Scientist: The target is the FecR C-terminal domain-containing protein from Williamwhitmania taraxaci: MPNGSKVSFFYREAPLYEVFQEIERQYNVRIQSMGISNRTYTGFFRKGNLKETLDLVCQPMSLTYSIQGRMVTIK

The starting nanobody, numbered sequentially rather than by an antibody scheme, is: DVQLVESGGGLVQPGGSLRLSCAASESIASIAVLAWYRQGPGEQRELVAVIFSDGDTGYADSVKGRFTISRDNAKNMVYLLMSNLRPEDTAVYYCNRYYGGPWGQGTQVTVSS

This is the structural model for those sequences.
Amino acid sequence: MPNGSKVSFFYREAPLYEVFQEIERQYNVRIQSMGISNRTYTGFFRKGNLKETLDLVCQPMSLTYSIQGRMVTIK
Amino acid sequence: DVQLVESGGGLVQPGGSLRLSCAASESIASIAVLAWYRQGPGEQRELVAVIFSDGDTGYADSVKGRFTISRDNAKNMVYLLMSNLRPEDTAVYYCNRYYGGPWGQGTQVTVSS
């Protein structure tokens, strides 16, 4: 296992659309959301797996998500 | 819910060091992400550092290279080693689960010349 090569993403009051775009890039998925993309996020995630990343973003913001194939719905 | 009690704060000169401690009321071994937060005067609480159960860590840019988070699962402790402290680090520091949980009273860190 490579040491010291993990990528971490830290956000301070960043709009959710910026966070979602990074998740889309990192995991090659598409995120659909309704009316929340301008809410701000402060938190961390690391590149690991999609579920861990979504938990780290969504739970602090009281959002839920579902994954179907390469589509993620956040509400 | 696990209770997390912060300690180790105090008054320190700029450039100084402190180690904060966070004692858990029950096992932290299964808690996926633990975190230190801080809240300065008139400010919102902000995330400072996180530690995953596998030992991986993350830091806010403002503290990167100066602060080190660690956890001791056997003692049910989380630590924050703060070095090269600056006046802007003055805040009440809180330990909590990254995914939420009740807040403790925190521990005051004051960096003043």
């Amino acid at each position: 296992m490579p040491n010291g090569s993990k990528v971490s993403f830290f956000y301070r009051e960043a709009p959710l659309y910026e966070v979602f775009q990074e998740i889309e890039r990192q995991y090659n998925v598409r995120i659909q959301s309704m009316g929340i993309s301008n809410r701000t996020y402060t938190g961390f995630f690391r590149k690991g797996n999609l579920k861990e990343t979504l938990d780290l973003v969504c739970q602090p913001m009281s959002l839920t998500y579902s994954i179907q194939g390469r589509m993620v719905t956040i509400k | 819910d696990v209770q997390l009690v912060e300690s180790g704060g105090g008054l320190v000169q700029p450039g100084g060091s402190l180690r904060l401690s966070c004692a858990a009321s029950e096992s932290i071994a299964s808690i996926a992400v633990l975190a230190w937060y801080r809240q300065g005067p008139g400010e919102q609480r902000e995330l400072v550092a996180v530690i995953f159960s596998d030992g991986d860590t993350g830091y806010a840019d403002s503290v990167k290279g100066r602060f080190t988070i660690s956890r001791d699962n056997a003692k049910n402790m989380v630590y924050l080693l703060m070095s090269n402290l600056r006046p802007e680090d003055t805040a009440v520091y809180y330990c909590n689960r990254y995914y939420g949980g009740p807040w403790g009273q925190g521990t005051q860190v004051t960096v003043s010349s």

Colleague: Every structure and effect on binding here is computed, not measured.

Scientist: The first design pairs F52L in the nanobody's CDR2 with G100P in CDR3. F52 packs against target R46 and L56, while G100 has no steady contact. I claim this variant binds better than the start. Do you agree?

Colleague: I agree, it is predicted to bind better, and becomes the running best. The pose shifts and L52 lies against target F44 and R46. Nanobody V33, V50 and E46 gain packing on target F44, F10 and R12 respectively, though nanobody D56 loses its salt bridge to K6. P100 makes no steady contact. Leucine may fit more easily, or proline may stiffen the loop.

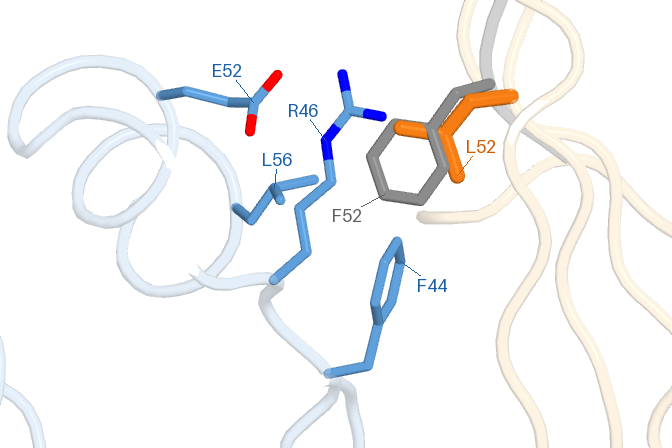
F52L near target F44, R46, E52 and L56, with the old side chain gray, the new orange and the target blue. Here and below, any dashes link polar atoms that lie close in one sampled model; only those that persist from model to model count as bonds in the text.

Scientist: CDR2's D54 forms a salt bridge with target R46. CDR3's Y98 rests on target G43, F44, L56 and P60, hydrogen bonding to Y41 and the backbones of F44 and L56. If we make D54I and Y98F, do we lose affinity?

Colleague: Yes, predicted affinity falls sharply, and no reliable pose emerges. Removing either the charge or the hydroxyl could be responsible.

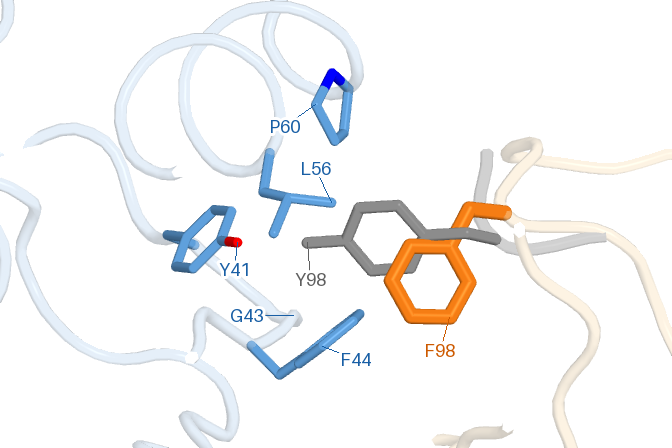
Y98F overlaid on the earlier pose, with target Y41, G43, F44, L56 and P60.

Scientist: In CDR1, neither A32 nor L34 touches the target consistently. Does A32Y with L34M favor binding or disfavor it?

Colleague: The prediction favors it, and both mutations join the running best. Y32 packs against target E52 and hydrogen bonds to it, while M34 stays out of contact. Tyrosine's longer reach is a plausible explanation, but methionine could help indirectly.

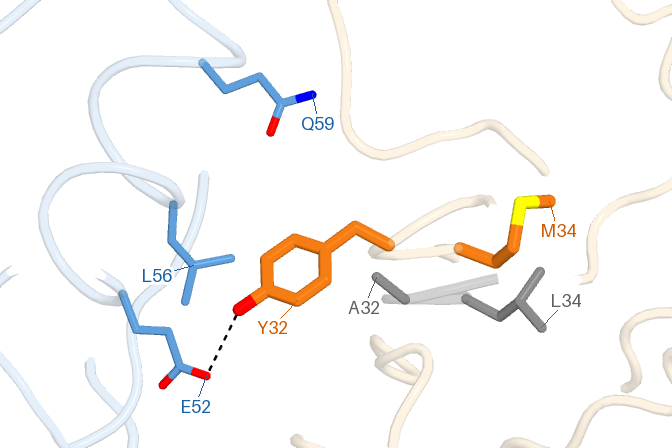
A32Y and L34M, with target E52, L56 and Q59.

Scientist: CDR1's V33 sits against target F44, and CDR2's Y59 grazes target F10. How would you describe the impact of V33L with Y59F?

Colleague: Negative, according to the prediction. Both positions keep their contacts, and nanobody Y99 even gains a hydrogen bond to target Q59, so the contacts don't explain the decline.

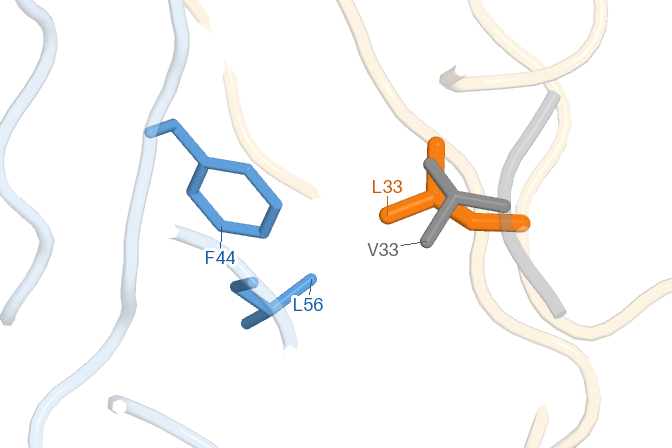
V33L beside target F44 and L56.

Scientist: Take D54S with P100L. Nanobody D54 pairs with target R46, and P100 has no steady partner. I claim this beats the running best.

Colleague: I disagree. Its predicted binding is far worse, with no dependable pose. Both replacements of D54 remove a negative charge beside arginine, which may be costly, but losing proline's rigidity could also matter.

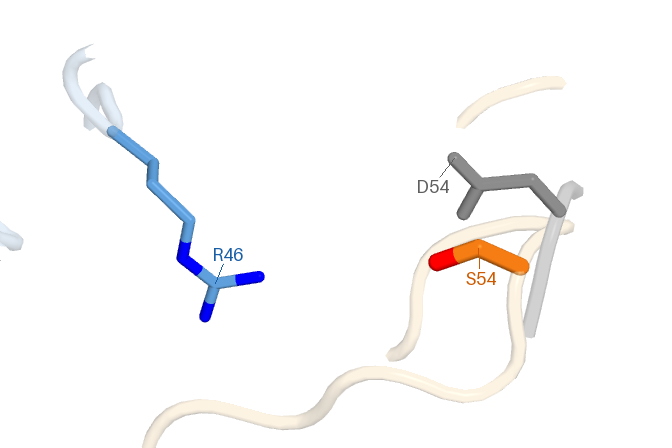
D54S beside target R46.

Scientist: G101 in CDR3 has no lasting target contact. Does G101D cost us affinity?

Colleague: No, predicted affinity holds about level. The aspartate finds no partner either, and the running best keeps glycine.

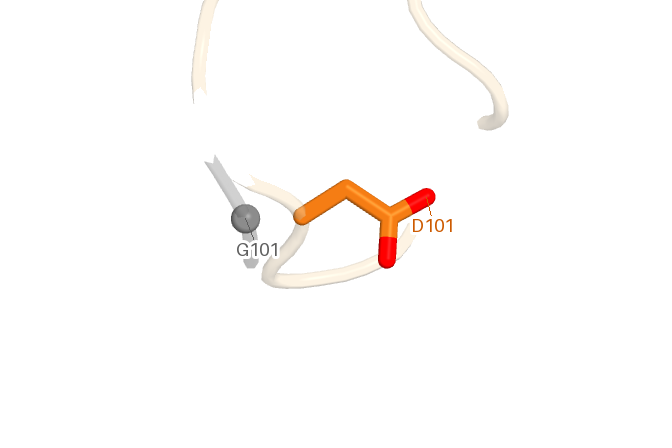
G101D, with no target residue close enough to draw.

Scientist: In CDR2, V50 lies against target F10 and F44, and L52 against F44 and R46. Does V50I with L52D favor binding?

Colleague: It is predicted to disfavor it strongly, and the pose becomes uncertain. Aspartate might seem a match for R46, but burying a charge against F44's ring is probably expensive. The larger isoleucine may also crowd the interface.

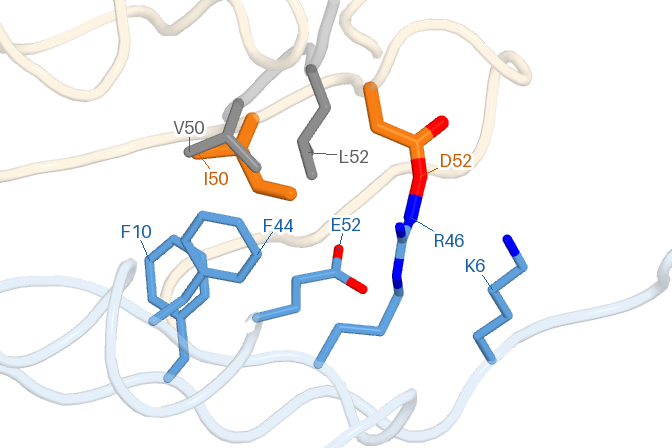
V50I and L52D, with target K6, F10, F44, R46 and E52.

Scientist: What is the impact of Y98K alone, replacing the nanobody tyrosine that packs and hydrogen bonds between target Y41, F44 and L56?

Colleague: Very negative, as modelled. The pose moves and K98 only brushes target D55. Framework E43 loses a salt bridge to target R12, and framework A60 leaves target F10. A flexible, charged chain seems a poor substitute for a ring in this largely nonpolar site.

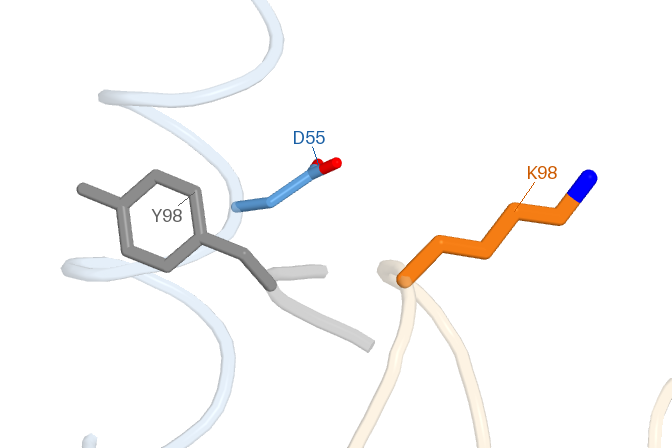
Y98K near target D55, with the old binder overlaid on the new pose.

Scientist: Nanobody L52 touches target F44 and R46. My claim is that L52R binds better than the running best.

Colleague: I disagree. It is predicted to be much weaker, with no trustworthy pose. This mutation comes alone, so position 52 matters in itself. Arginine would put a long, positive side chain beside target R46, where leucine probably supplies compact nonpolar packing.

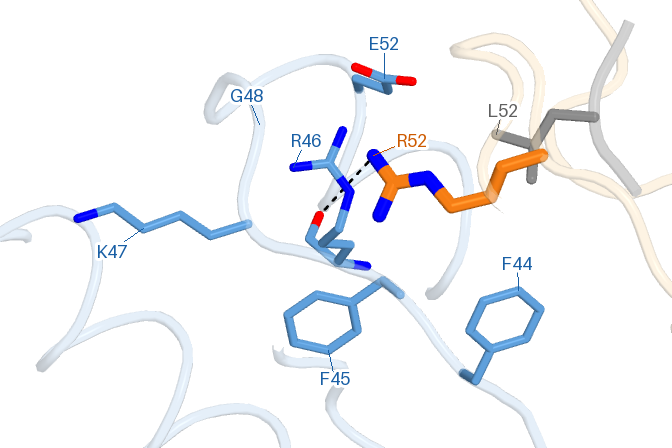
L52R among target F44, F45, R46, K47, G48 and E52.

Scientist: Do we lose affinity with L52T and Y98F? They alter the nanobody leucine on target F44 and R46, and the tyrosine bonded to target Y41.

Colleague: Yes, predicted affinity drops steeply, and the placement is again unresolved. Threonine offers less nonpolar surface, and phenylalanine lacks the hydroxyl. Both designs containing Y98F fare poorly, but each has a second mutation that could explain it.

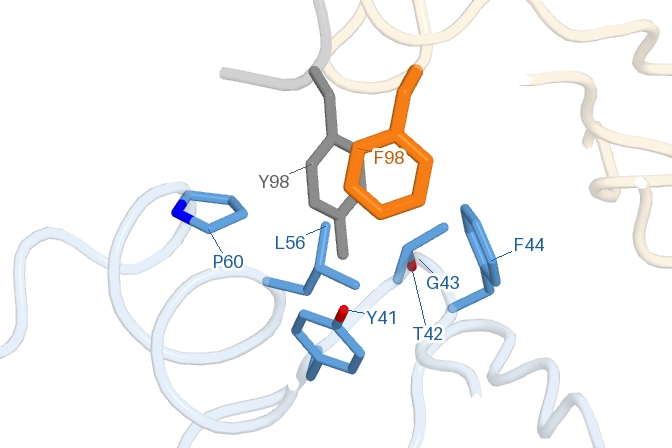
Y98F with target Y41, T42, G43, F44, L56 and P60.

Scientist: Nanobody Y98 has its network around target Y41, F44 and L56, while Y99 leans on target Q59. Does Y98L with Y99F favor binding or disfavor it?

Colleague: The prediction strongly disfavors it. L98 scarcely reaches target L56, and F99 packs against target P60. Framework E43 loses its bridge to target R12, and framework L47 comes off target F44. I suspect leucine cannot replace the ring and its hydrogen bonds, though Y99F may contribute.

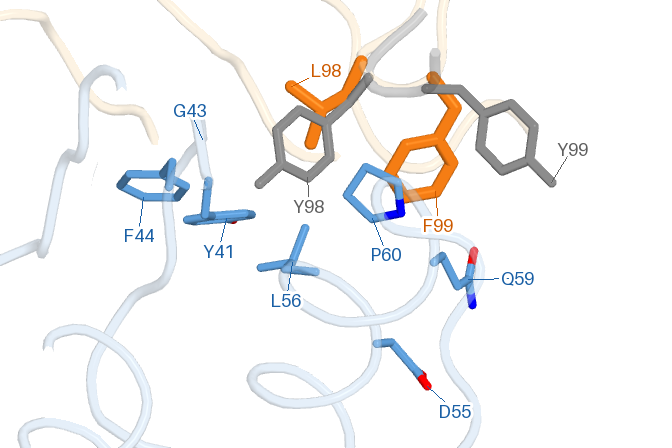
Y98L and Y99F, with target Y41, G43, F44, D55, L56, Q59 and P60.

Scientist: How would you describe the impact of Y99T alone, replacing that CDR3 ring against target Q59?

Colleague: Positive, by the prediction, and it enters the running best. T99 only skims target Q59 and P60, but hydrogen bonds appear elsewhere: nanobody D56 to the backbone of target K6, and the backbones of nanobody T57 and R97 to target S5 and Q59 respectively. A smaller side chain may let the loops settle closer.

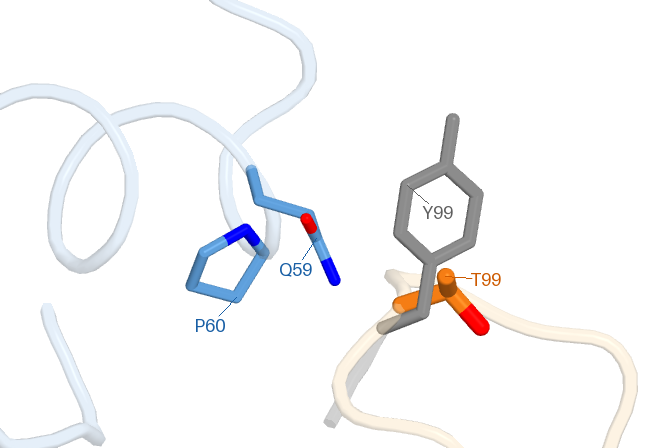
Y99T beside target Q59 and P60.

Scientist: CDR1's A29 has no steady target contact. I claim A29S improves on the running best.

Colleague: I disagree, since predicted binding is about equal. Serine's hydroxyl finds no regular partner on the target, and alanine stays.

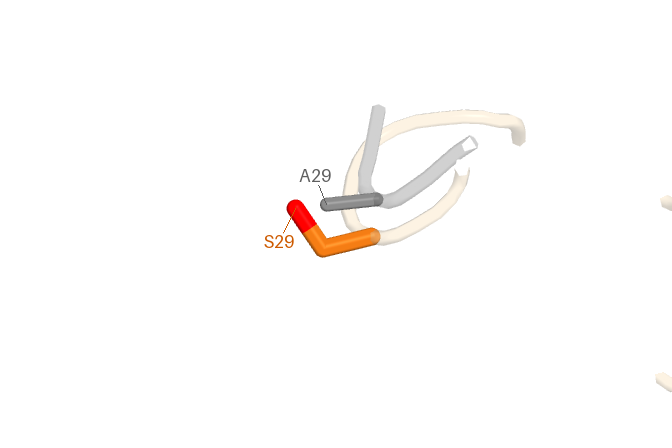
A29S, with no target residue near enough to draw.

Scientist: Nanobody Y32 now packs against target E52 and L56 and hydrogen bonds to E52, while Y59 grazes target F10. Do Y32M and Y59R cost affinity?

Colleague: No, predicted affinity is roughly kept, and the running best is unchanged. M32 retains L56 but loses E52, and R59 still just brushes F10. The hydrogen bond to E52 may therefore be dispensable, unless arginine compensates.

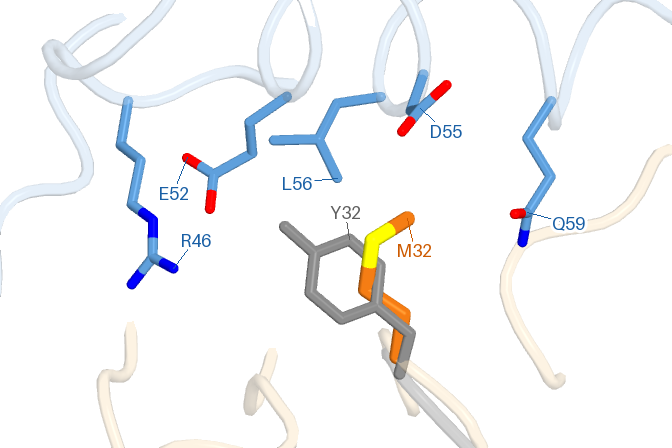
Y32M with target R46, E52, D55, L56 and Q59.

Scientist: Nanobody Y98 keeps its packing and hydrogen bonds, and its backbone now also bonds to target Q59. Does Y98M favor binding?

Colleague: It heavily disfavors it in the prediction. M98 still touches target G43, F44 and P60, but loses L56 and all those hydrogen bonds. Nanobody T99 gains packing on target Q59, yet V33, V50 and D56 lose contacts with target F44, F10 and K6 respectively. Nonpolar bulk alone appears insufficient at 98.

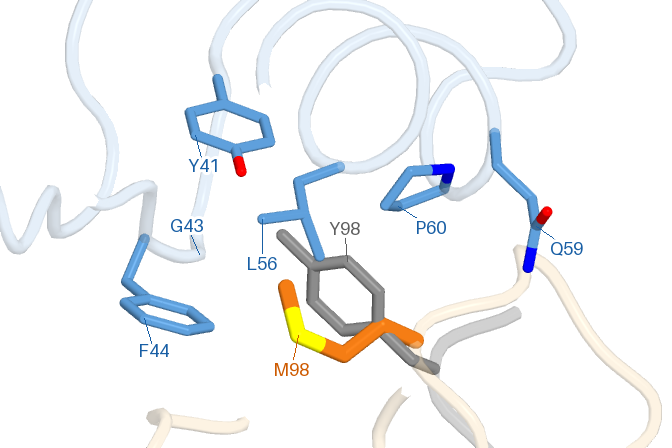
Y98M with target Y41, G43, F44, L56, Q59 and P60.

Scientist: In the running best, CDR3's P100 rests against target P60. What is the impact of P100T?

Colleague: Negative, as computed. T100 hardly reaches target P60. The backbones of nanobody R97 and Y98 lose their bonds to target Q59, and nanobody D56 loses its bond to K6's backbone. Proline probably helps both by packing and by holding the loop in shape.

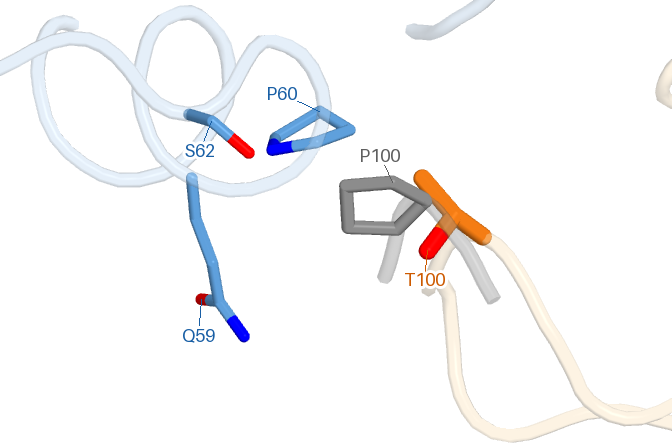
P100T near target Q59, P60 and S62.

Scientist: CDR2's D56 hydrogen bonds to target S5 and K6's backbone, packs on K6 and forms a salt bridge with R46. Nearby G58 lightly touches target S5, V7 and F10. I claim D56E with G58Q beats the running best.

Colleague: I disagree, as predicted binding is far worse. E56 keeps the bridge to R46 but loses S5 and K6. Q58 bonds to target S8 and packs against F10 and F44, while nanobody Y32, V33 and V50 lose packing on target E52, F44 and F10 respectively. The added bulk may push neighbors out of place.

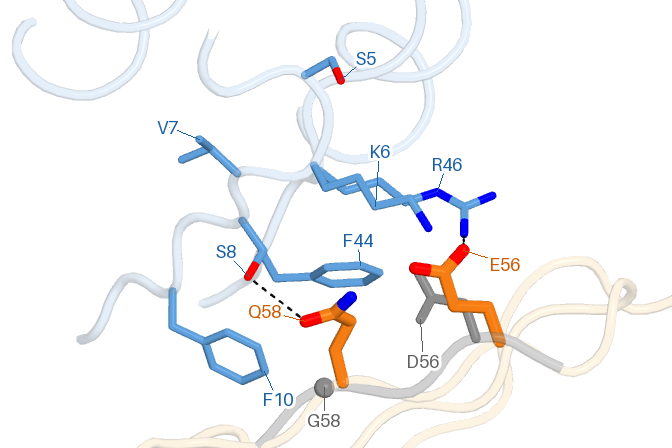
D56E and G58Q, with target S5, K6, V7, S8, F10, F44 and R46.

Scientist: Nanobody L52 sits on target F44 and R46, and P100 on target P60. If we make L52F and P100K, do we lose affinity?

Colleague: Yes, a great deal in the prediction. F52 adds target L56, and K100 trades P60 for a hydrogen bond to target S62. However, nanobody Y32, V33 and V50 lose packing on target L56, F44 and F10 respectively. The ring may displace them, but proline's removal is also suspect, given P100T.

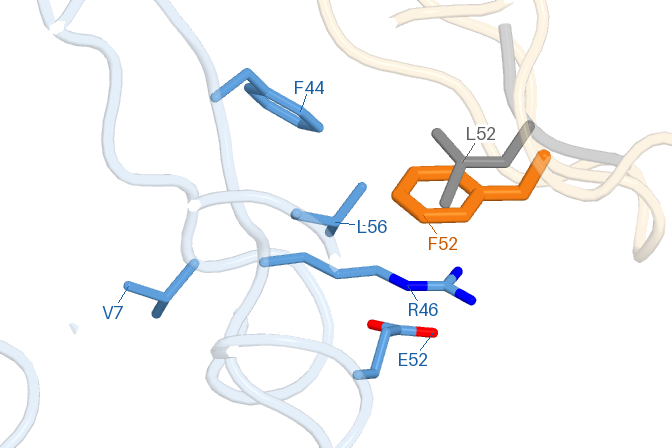
L52F with target V7, F44, R46, E52 and L56.

Scientist: Which design is best overall?

Colleague: The one carrying A32Y, L34M, F52L, Y99T and G100P. It is predicted to bind far better than the start, with moderate confidence in its interface. Its sequence is: DVQLVESGGGLVQPGGSLRLSCAASESIASIYVMAWYRQGPGEQRELVAVILSDGDTGYADSVKGRFTISRDNAKNMVYLLMSNLRPEDTAVYYCNRYTPGPWGQGTQVTVSS

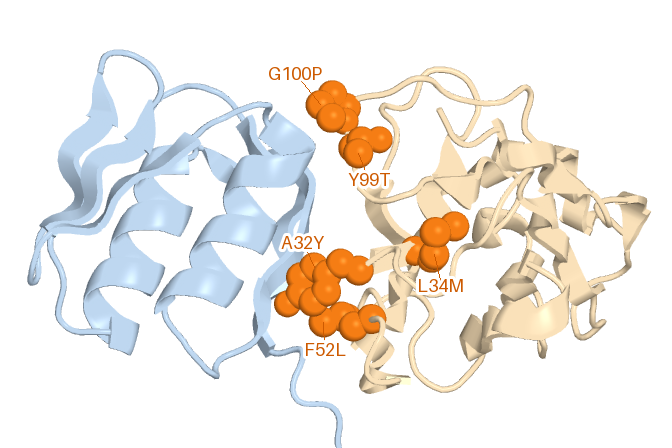
The final complex, with the target pale blue, the nanobody pale orange and the changed side chains as orange spheres.

Scientist: So what does this target want from a binder?

Colleague: The predictions favor tyrosine at nanobody position 98, packing between the target's strand at G43 and F44 and its helical L56 and P60 while making hydrogen bonds. They favor modest nonpolar side chains, nanobody V33, L47, V50 and L52, over the patch formed by target F10 and F44.

Around that core, the preferred design sets nanobody D54 and D56 against target R46, and framework E43 and E46 against target R12, though no single mutation tests those charges. In CDR3, the predictions favor threonine over tyrosine at 99, and proline at 100. Position 32 seems to accept tyrosine or methionine against target L56.

They argue against replacing Y98, putting charge at 52 or removing P100, and more tentatively against losing D54's charge or enlarging 56 and 58. A new contact appears to be worth little when it displaces the packing already there.